How can a binder grip a surface where acidic side chains, which prefer to stay in water, lie among oily ones, which prefer to be buried? This is the problem posed by an HTH domain-containing protein from Halovenus, and our binder is a nanobody.

Target: MSEHGRETTYGLEDVTAVFEAREDYAEPLTATEVADELGCSRRTALNKLHDLESETDLTSKTVGARSRVWWIPVHV

Starting nanobody: QVQLVESGGGLVQAGGSLRLSCAASGRAFGLAITGWFRQAPGKEREFVAAIILNDGSTYYADSVKGRFTISRDNAKNTVYLQMNSLKPEDTAVYYCAAAVLLSRDFTGPSGYSYWGQGTQVTVSS

A model of the two together, with the target as the first chain:
């Protein structure tokens, strides 16, 4: 109950806030870094990041062989 | 992170004009979009207009197209809504809204993270 219920209370605005708390909005973050900030599992953070990327212009890129990072695109 | 303050509302006769301003402060340089919504008593908040800040693209609800113009001041973090040919049905509280992430459905209020307090526009017949 508590673990599942707590994970289901994280909305897309909570994920967005993780990026907005950075000194630079465009700072790339991994799913693990987002999970640590939210206090949730990496799998939960990853699912939320995919959802946010599908609904907004949140951007991601694979770095190296197996890492993925997300960031808020900067308008220059 | 971003604060929005609307101004320019008031009472105007039908056929008149008003210009609303939305001043953004804080980390406003990161905004991707600013929009205007309005809410009449007993109704849902409805989309009016939006401007995408990197390229200046503008979008309008059908009910205001040709009468309202959204624009921005390049020198300031301010977006304007010029409302011409006002009708009694334009009476509402007008809200400025903004987001740092551009939603694919920016005509809905859920795509915006920051909201002003609203400014009343009343159009008398």
């Amino acid at each position: 109950m508590s673990e599942h219920g707590r994970e289901t209370t994280y909305g897309l605005e909570d994920v967005t806030a993780v990026f907005e708390a950075r000194e630079d909005y465009a700072e790339p973050l991994t799913a693990t870094e987002v999970a640590d900030e939210l206090g949730c599992s990496r799998r939960t953070a990853l699912n939320k990041l995919h959802d946010l990327e599908s609904e907004t212009d949140l951007t991601s890129k694979t770095v190296g062989a197996r890492s993925r990072v997300w960031w808020i695109p900067v308008h220059v | 992170q971003v604060q929005l303050v609307e101004s320019g509302g008031g009472l105007v006769q039908a056929g008149g004009s008003l210009r609303l301003s939305c001043a953004a402060s804080g980390r406003a340089f990161g905004l991707a979009i600013t929009g205007w919504f309005r809410q009449a008593p007993g109704k849902e908040r409805e989309f009016v207009a939006a401007i995408i800040l990197n390229d200046g693209s503008t979008y309008y609800a059908d009910s205001v197209k040709g009468r309202f113009t959204i624009s921005r001041d390049n020198a300031k973090n301010t977006v304007y809504l010029q409302m011409n040919s006002l009708k009694p049905e334009d009476t509402a509280v007008y809200y400025c809204a903004a987001a740092v992430l551009l939603s694919r459905d920016f005509t809905g209020p859920s795509g915006y993270s920051y909201w002003g307090q609203g400014t009343q526009v009343t159009v008398s017949s």

All structures and binding effects here are computed, and none is measured. Numbering is sequential along each chain, not by an antibody scheme. Every mutation is in the nanobody, and each mutant is compared with the working design, the best so far.

What does L101->R do in CDR3, where the leucine nestles among target T16, L52, T56, L58 and I72? Predicted affinity is far lower. No reliable binding arrangement emerges, probably because this largely nonpolar pocket cannot compensate a buried charge.

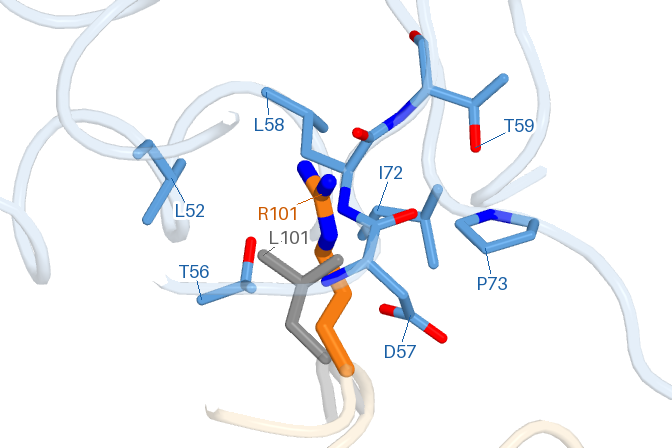
L101->R overlaid on the earlier pose near target L52, L58 and I72, with the old side chain gray, the new one orange and target residues blue. The close-ups each come from a single predicted structure, whose polar contacts are dashed; the text counts only contacts that most of the models share.

What about L101->K/Y114->K, changing that leucine and a CDR3 tyrosine that hydrogen-bonds to target E20? The mutant is predicted to bind far worse. Again the pose is uncertain. Charge in the pocket is a plausible cause, though the tyrosine's loss may contribute.

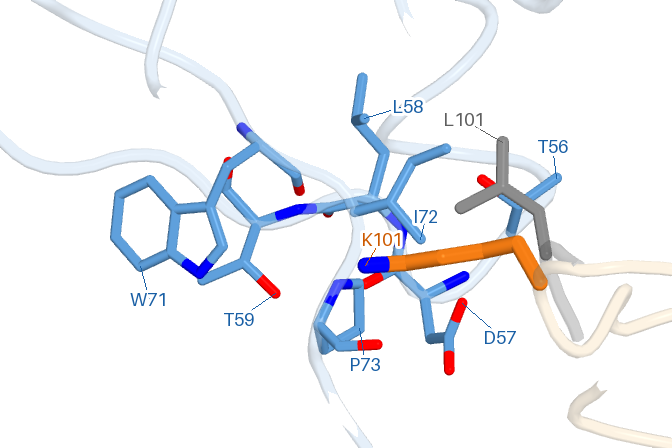
L101->K overlaid on the earlier pose near target T56, L58 and I72.

How does A32->H fare in CDR1, where alanine rests against target H75? It is predicted to be tolerated, with no clear gain, and is not kept. Histidine touches the same partner and binder V100 gains contact with target I72, apparently to little effect.

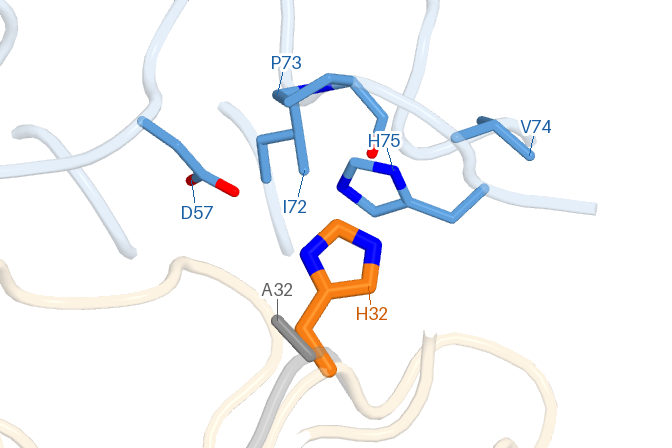
A32->H beside target V74 and H75.

What follows from S103->A, at a CDR3 serine that only grazes target E55 and T56? It is computed to be favorable and enters the working design. Alanine makes equally little contact, while binder R27 now leans on target E23. The contacts do not readily explain the gain.

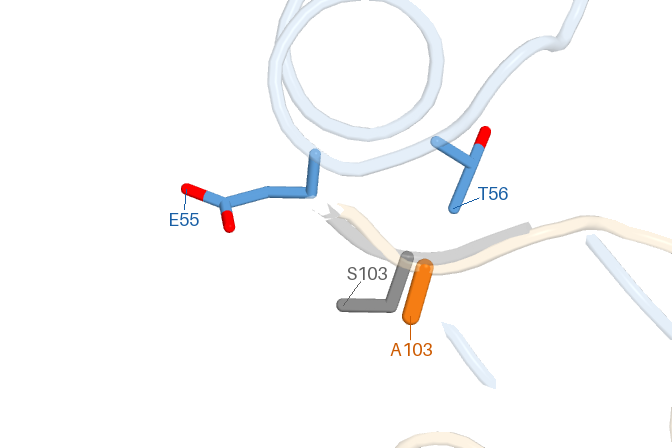
S103->A beside target E55 and T56.

What happens with R27->Q, when this CDR1 arginine hydrogen-bonds to the backbone of target E20, R22 and E23 and lies against E23 and Y25? Predicted affinity is lower. Glutamine retains only the Y25 contact, so the lost hydrogen bonds probably matter in this setting.

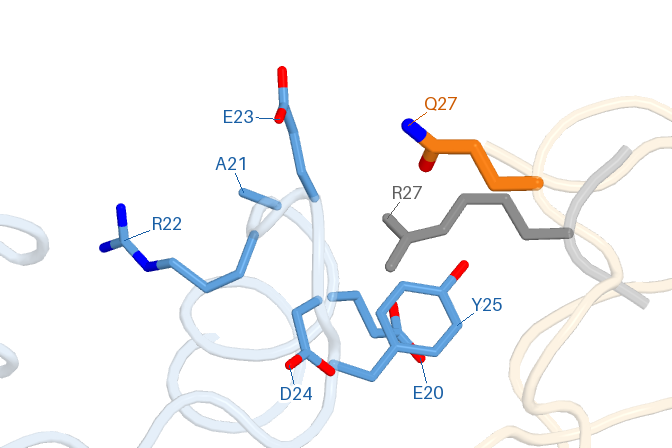
R27->Q beside target E20, R22, E23 and Y25.

How does A32->Q/Y114->K affect binding, given that the old residues touch target H75 and E20, respectively? It is predicted to be severely damaging. Glutamine hydrogen-bonds to target D57 and H75, and lysine forms a salt bridge with E20. However, binder R27 and V100 lose hydrogen bonds to target E20 and H75. The new polar links may not repay these losses and the missing ring.

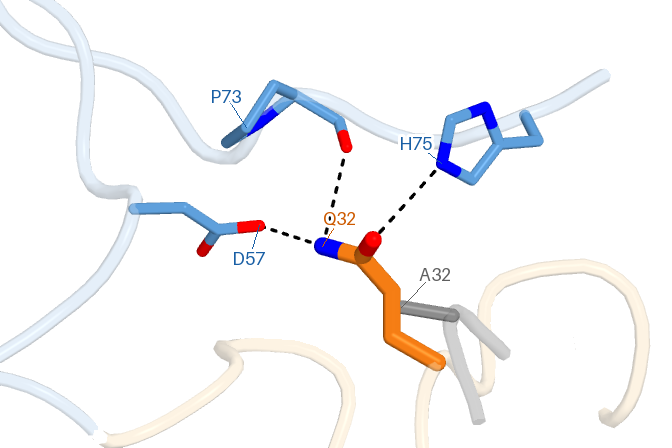
A32->Q beside target D57 and H75.

And L53->G/L102->R? Binder L53, in CDR2, brushes target V76, while L102, in CDR3, lies against target D57 and hydrogen-bonds to it through its backbone. The mutant underperforms in silico. Glycine makes no lasting contact, and arginine preserves the backbone bonds but neither packs against D57 nor forms a salt bridge. Either change could be responsible.

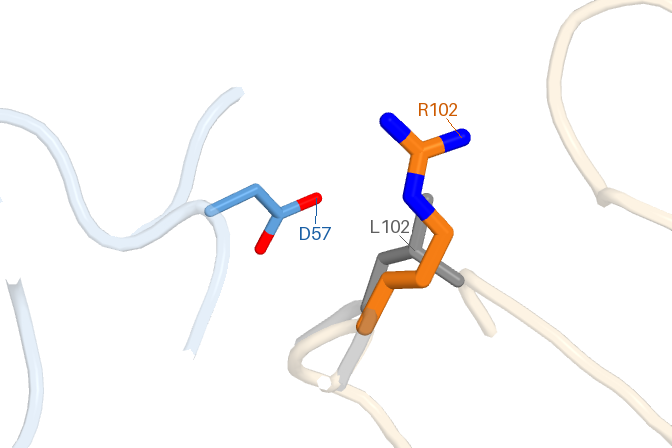
L102->R beside target D57.

What of R27->Q/V100->A, changing the arginine at the target's E20–Y25 stretch and a CDR3 valine that touches target E20, Y25 and H75? The pair is predicted to be advantageous, and both mutations are kept. Glutamine now hydrogen-bonds to the backbone of target R22 and E23, and through its own backbone to Y25. Alanine touches Y25, while binder Y114 loses its bond to target E20. Since R27->Q alone was unfavorable, the smaller residue at 100 seems to let the loops settle differently.

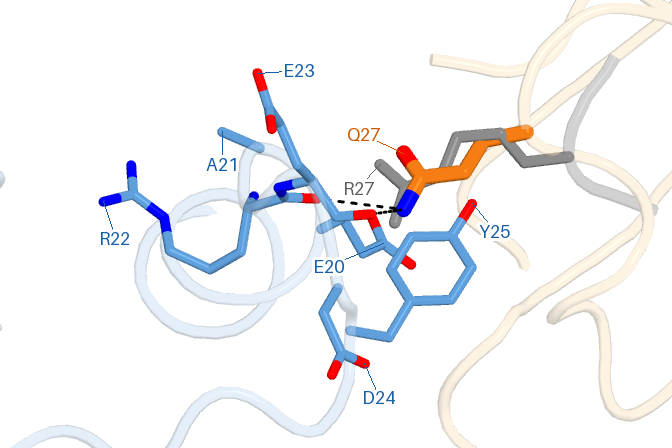
R27->Q beside target R22, E23 and Y25.

Where does N54->S/L102->V lead, with the CDR2 asparagine against target H75 and the leucine backbone bonded to target D57? Predicted affinity is much lower. Valine holds on to D57, but serine hardly reaches H75, and binder Q27 and R104 lose bonds to target R22 and E53. The disturbance appears to spread beyond the mutated positions.

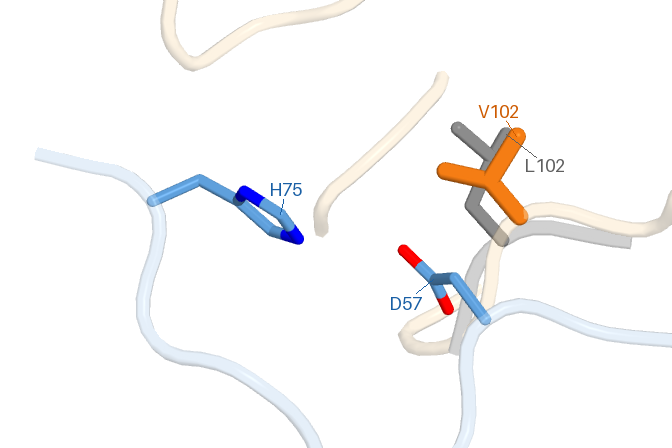
L102->V beside target D57 and H75.

What comes of G30->Y/N54->F, replacing a CDR1 glycine that skims target Y25 and the asparagine at target H75? This mutant outperforms in silico and becomes the working design. Tyrosine hydrogen-bonds to target D24 and covers D24, Y25 and V74, while phenylalanine rests on H75. Binder Q1 and Q27 gain hydrogen bonds too, though Q27 lets go of target R22. Added buried surface probably helps, but neither ring can be credited alone.

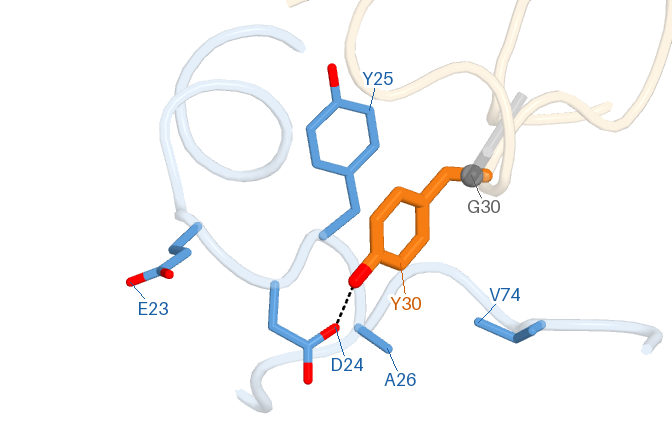
G30->Y beside target D24, Y25 and V74.

How about L102->H/R104->H, where leucine holds target D57 and the CDR3 arginine hydrogen-bonds to the backbone of target S54, E55 and T56? The pair is computed to be unfavorable. The D57 contacts survive, but H104 loses the hydrogen bond to T56, perhaps because histidine lacks arginine's reach.

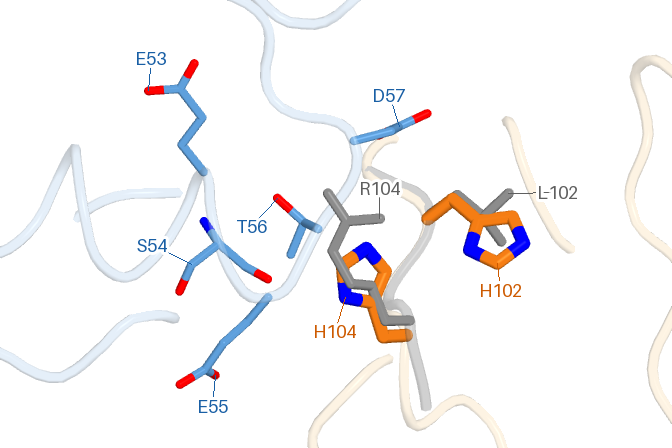
L102->H/R104->H beside target S54, E55, T56 and D57.

What is the effect of L102->P/S113->D, at the leucine bonded to target D57 and a CDR3 serine hydrogen-bonded to target E20? The mutant is predicted to bind much worse. No dependable pose is found. Proline has no backbone NH to donate, and aspartate could repel E20, so both are suspects.

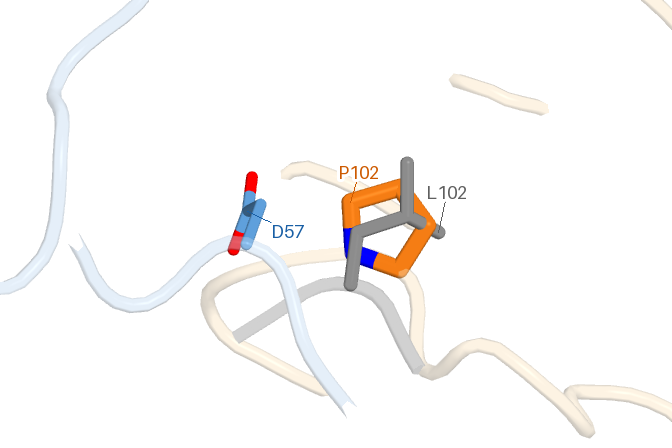
L102->P overlaid on the earlier pose near target D57.

What happens with Y30->I/Y114->F, given that the first tyrosine hydrogen-bonds to target D24 and the second to target E20 and Y25? The pair is computed to be strongly unfavorable. Isoleucine touches only Y25, phenylalanine merely rests on E20, and binder Q1 and Q27 also lose hydrogen bonds. The tyrosines likely support a shared polar network.

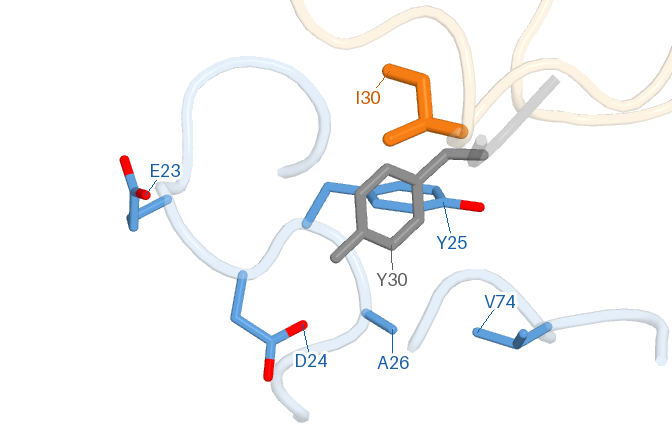
Y30->I beside target D24, Y25 and V74.

How does L102->Q/Y114->H fare, replacing the leucine at target D57 and the tyrosine linking target E20 and Y25? It underperforms by a wide margin in silico. The model cannot place it with confidence, so contacts offer no explanation.

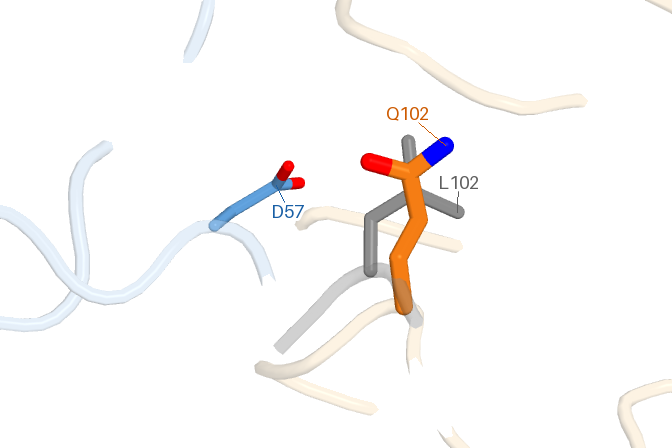
L102->Q overlaid on the earlier pose near target D57.

What about F54->Y/L102->W, enlarging the residues that lie against target H75 and D57? Predicted affinity is far lower. Both rings still touch their partners, but position 102 loses a backbone hydrogen bond to D57. Tryptophan's bulk may displace the loop, although the added hydroxyl at 54 could also cost something.

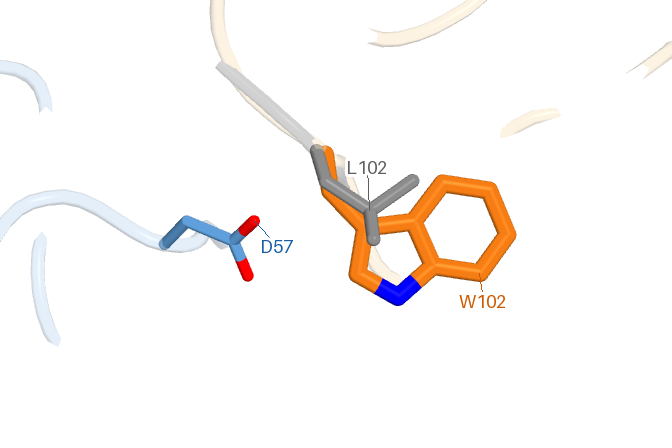
L102->W beside target D57.

What does Q27->W/F54->Q do, when the glutamine hydrogen-bonds to target E23 and Y25 and the phenylalanine covers target H75? It is predicted to be very damaging. Tryptophan touches Y25 but loses those bonds, and binder Q1 loses its bond to Y25. The new Q54 hydrogen-bonds to H75, which seemingly cannot compensate.

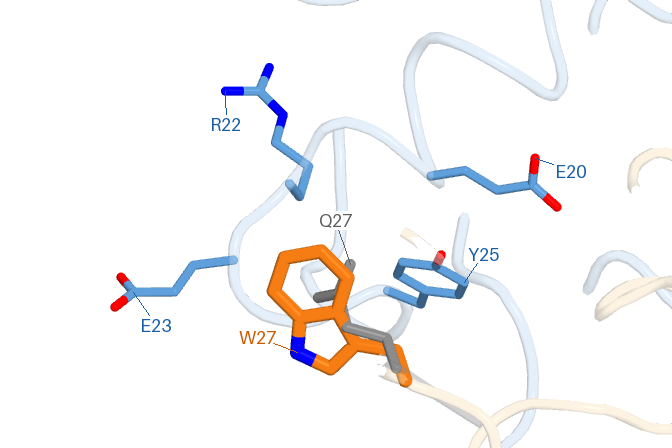
Q27->W beside target E23 and Y25.

And L101->Y, at the leucine seated among target T16, L52, T56, L58 and I72? The mutant is predicted to bind far worse. Tyrosine touches only T16 and T56, and binder A100 loses target I72. Together with the charged replacements, this suggests a pocket suited to a compact, nonpolar side chain.

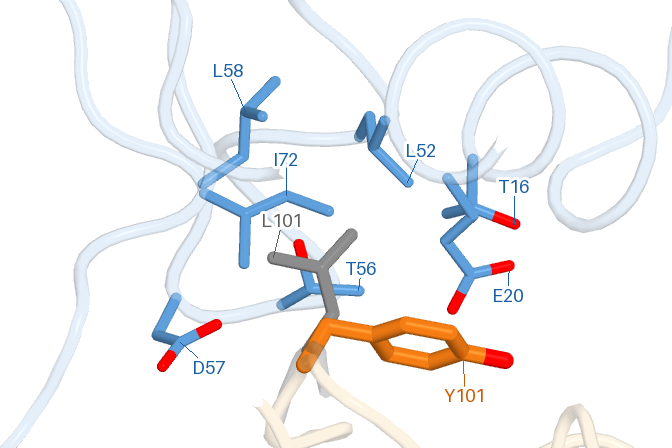
L101->Y beside target T16, L52, T56, L58 and I72.

The best design overall carries R27->Q/G30->Y/N54->F/V100->A/S103->A. Its modelled interface is confident, and its predicted affinity is far higher than that of the start.

Final nanobody: QVQLVESGGGLVQAGGSLRLSCAASGQAFYLAITGWFRQAPGKEREFVAAIILFDGSTYYADSVKGRFTISRDNAKNTVYLQMNSLKPEDTAVYYCAAAALLARDFTGPSGYSYWGQGTQVTVSS

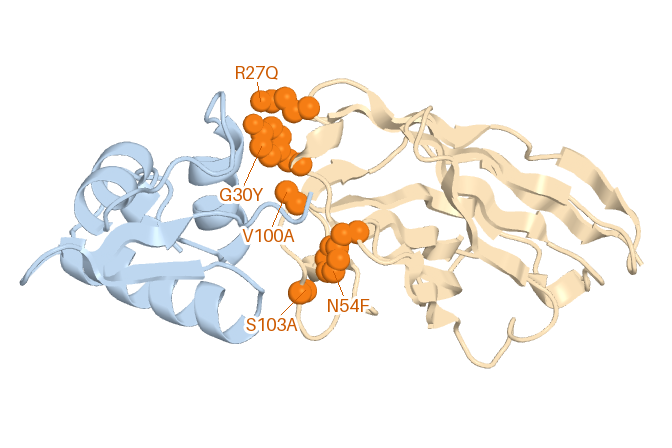
The whole final complex, with the target pale blue, the binder pale orange and side chains that differ from the start as orange spheres.

So what does this target want? The predictions favor leucine at binder 101, filling the pocket around target L52, L58 and I72. Next to it, they favor L102 with its backbone bonded to target D57, alanine at 103, and R104 reaching the backbone of target S54 to T56. Around target E20 to Y25, they favor the hydrogen-bonding side chains of binder Q27, Y30, S113 and Y114, with Q27 accompanied by a small A100. Binder F54 covers target H75. Many of these preferences rest on paired mutations, so individual contributions remain uncertain.

The predictions argue against charge or a large ring at 101, disrupting the backbone bonds at 102, and giving up the interface tyrosines. Although the site is acidic, no mutant that introduces lysine or arginine is predicted to bind better, so close fit and well-placed hydrogen bonds look more promising than added positive charge.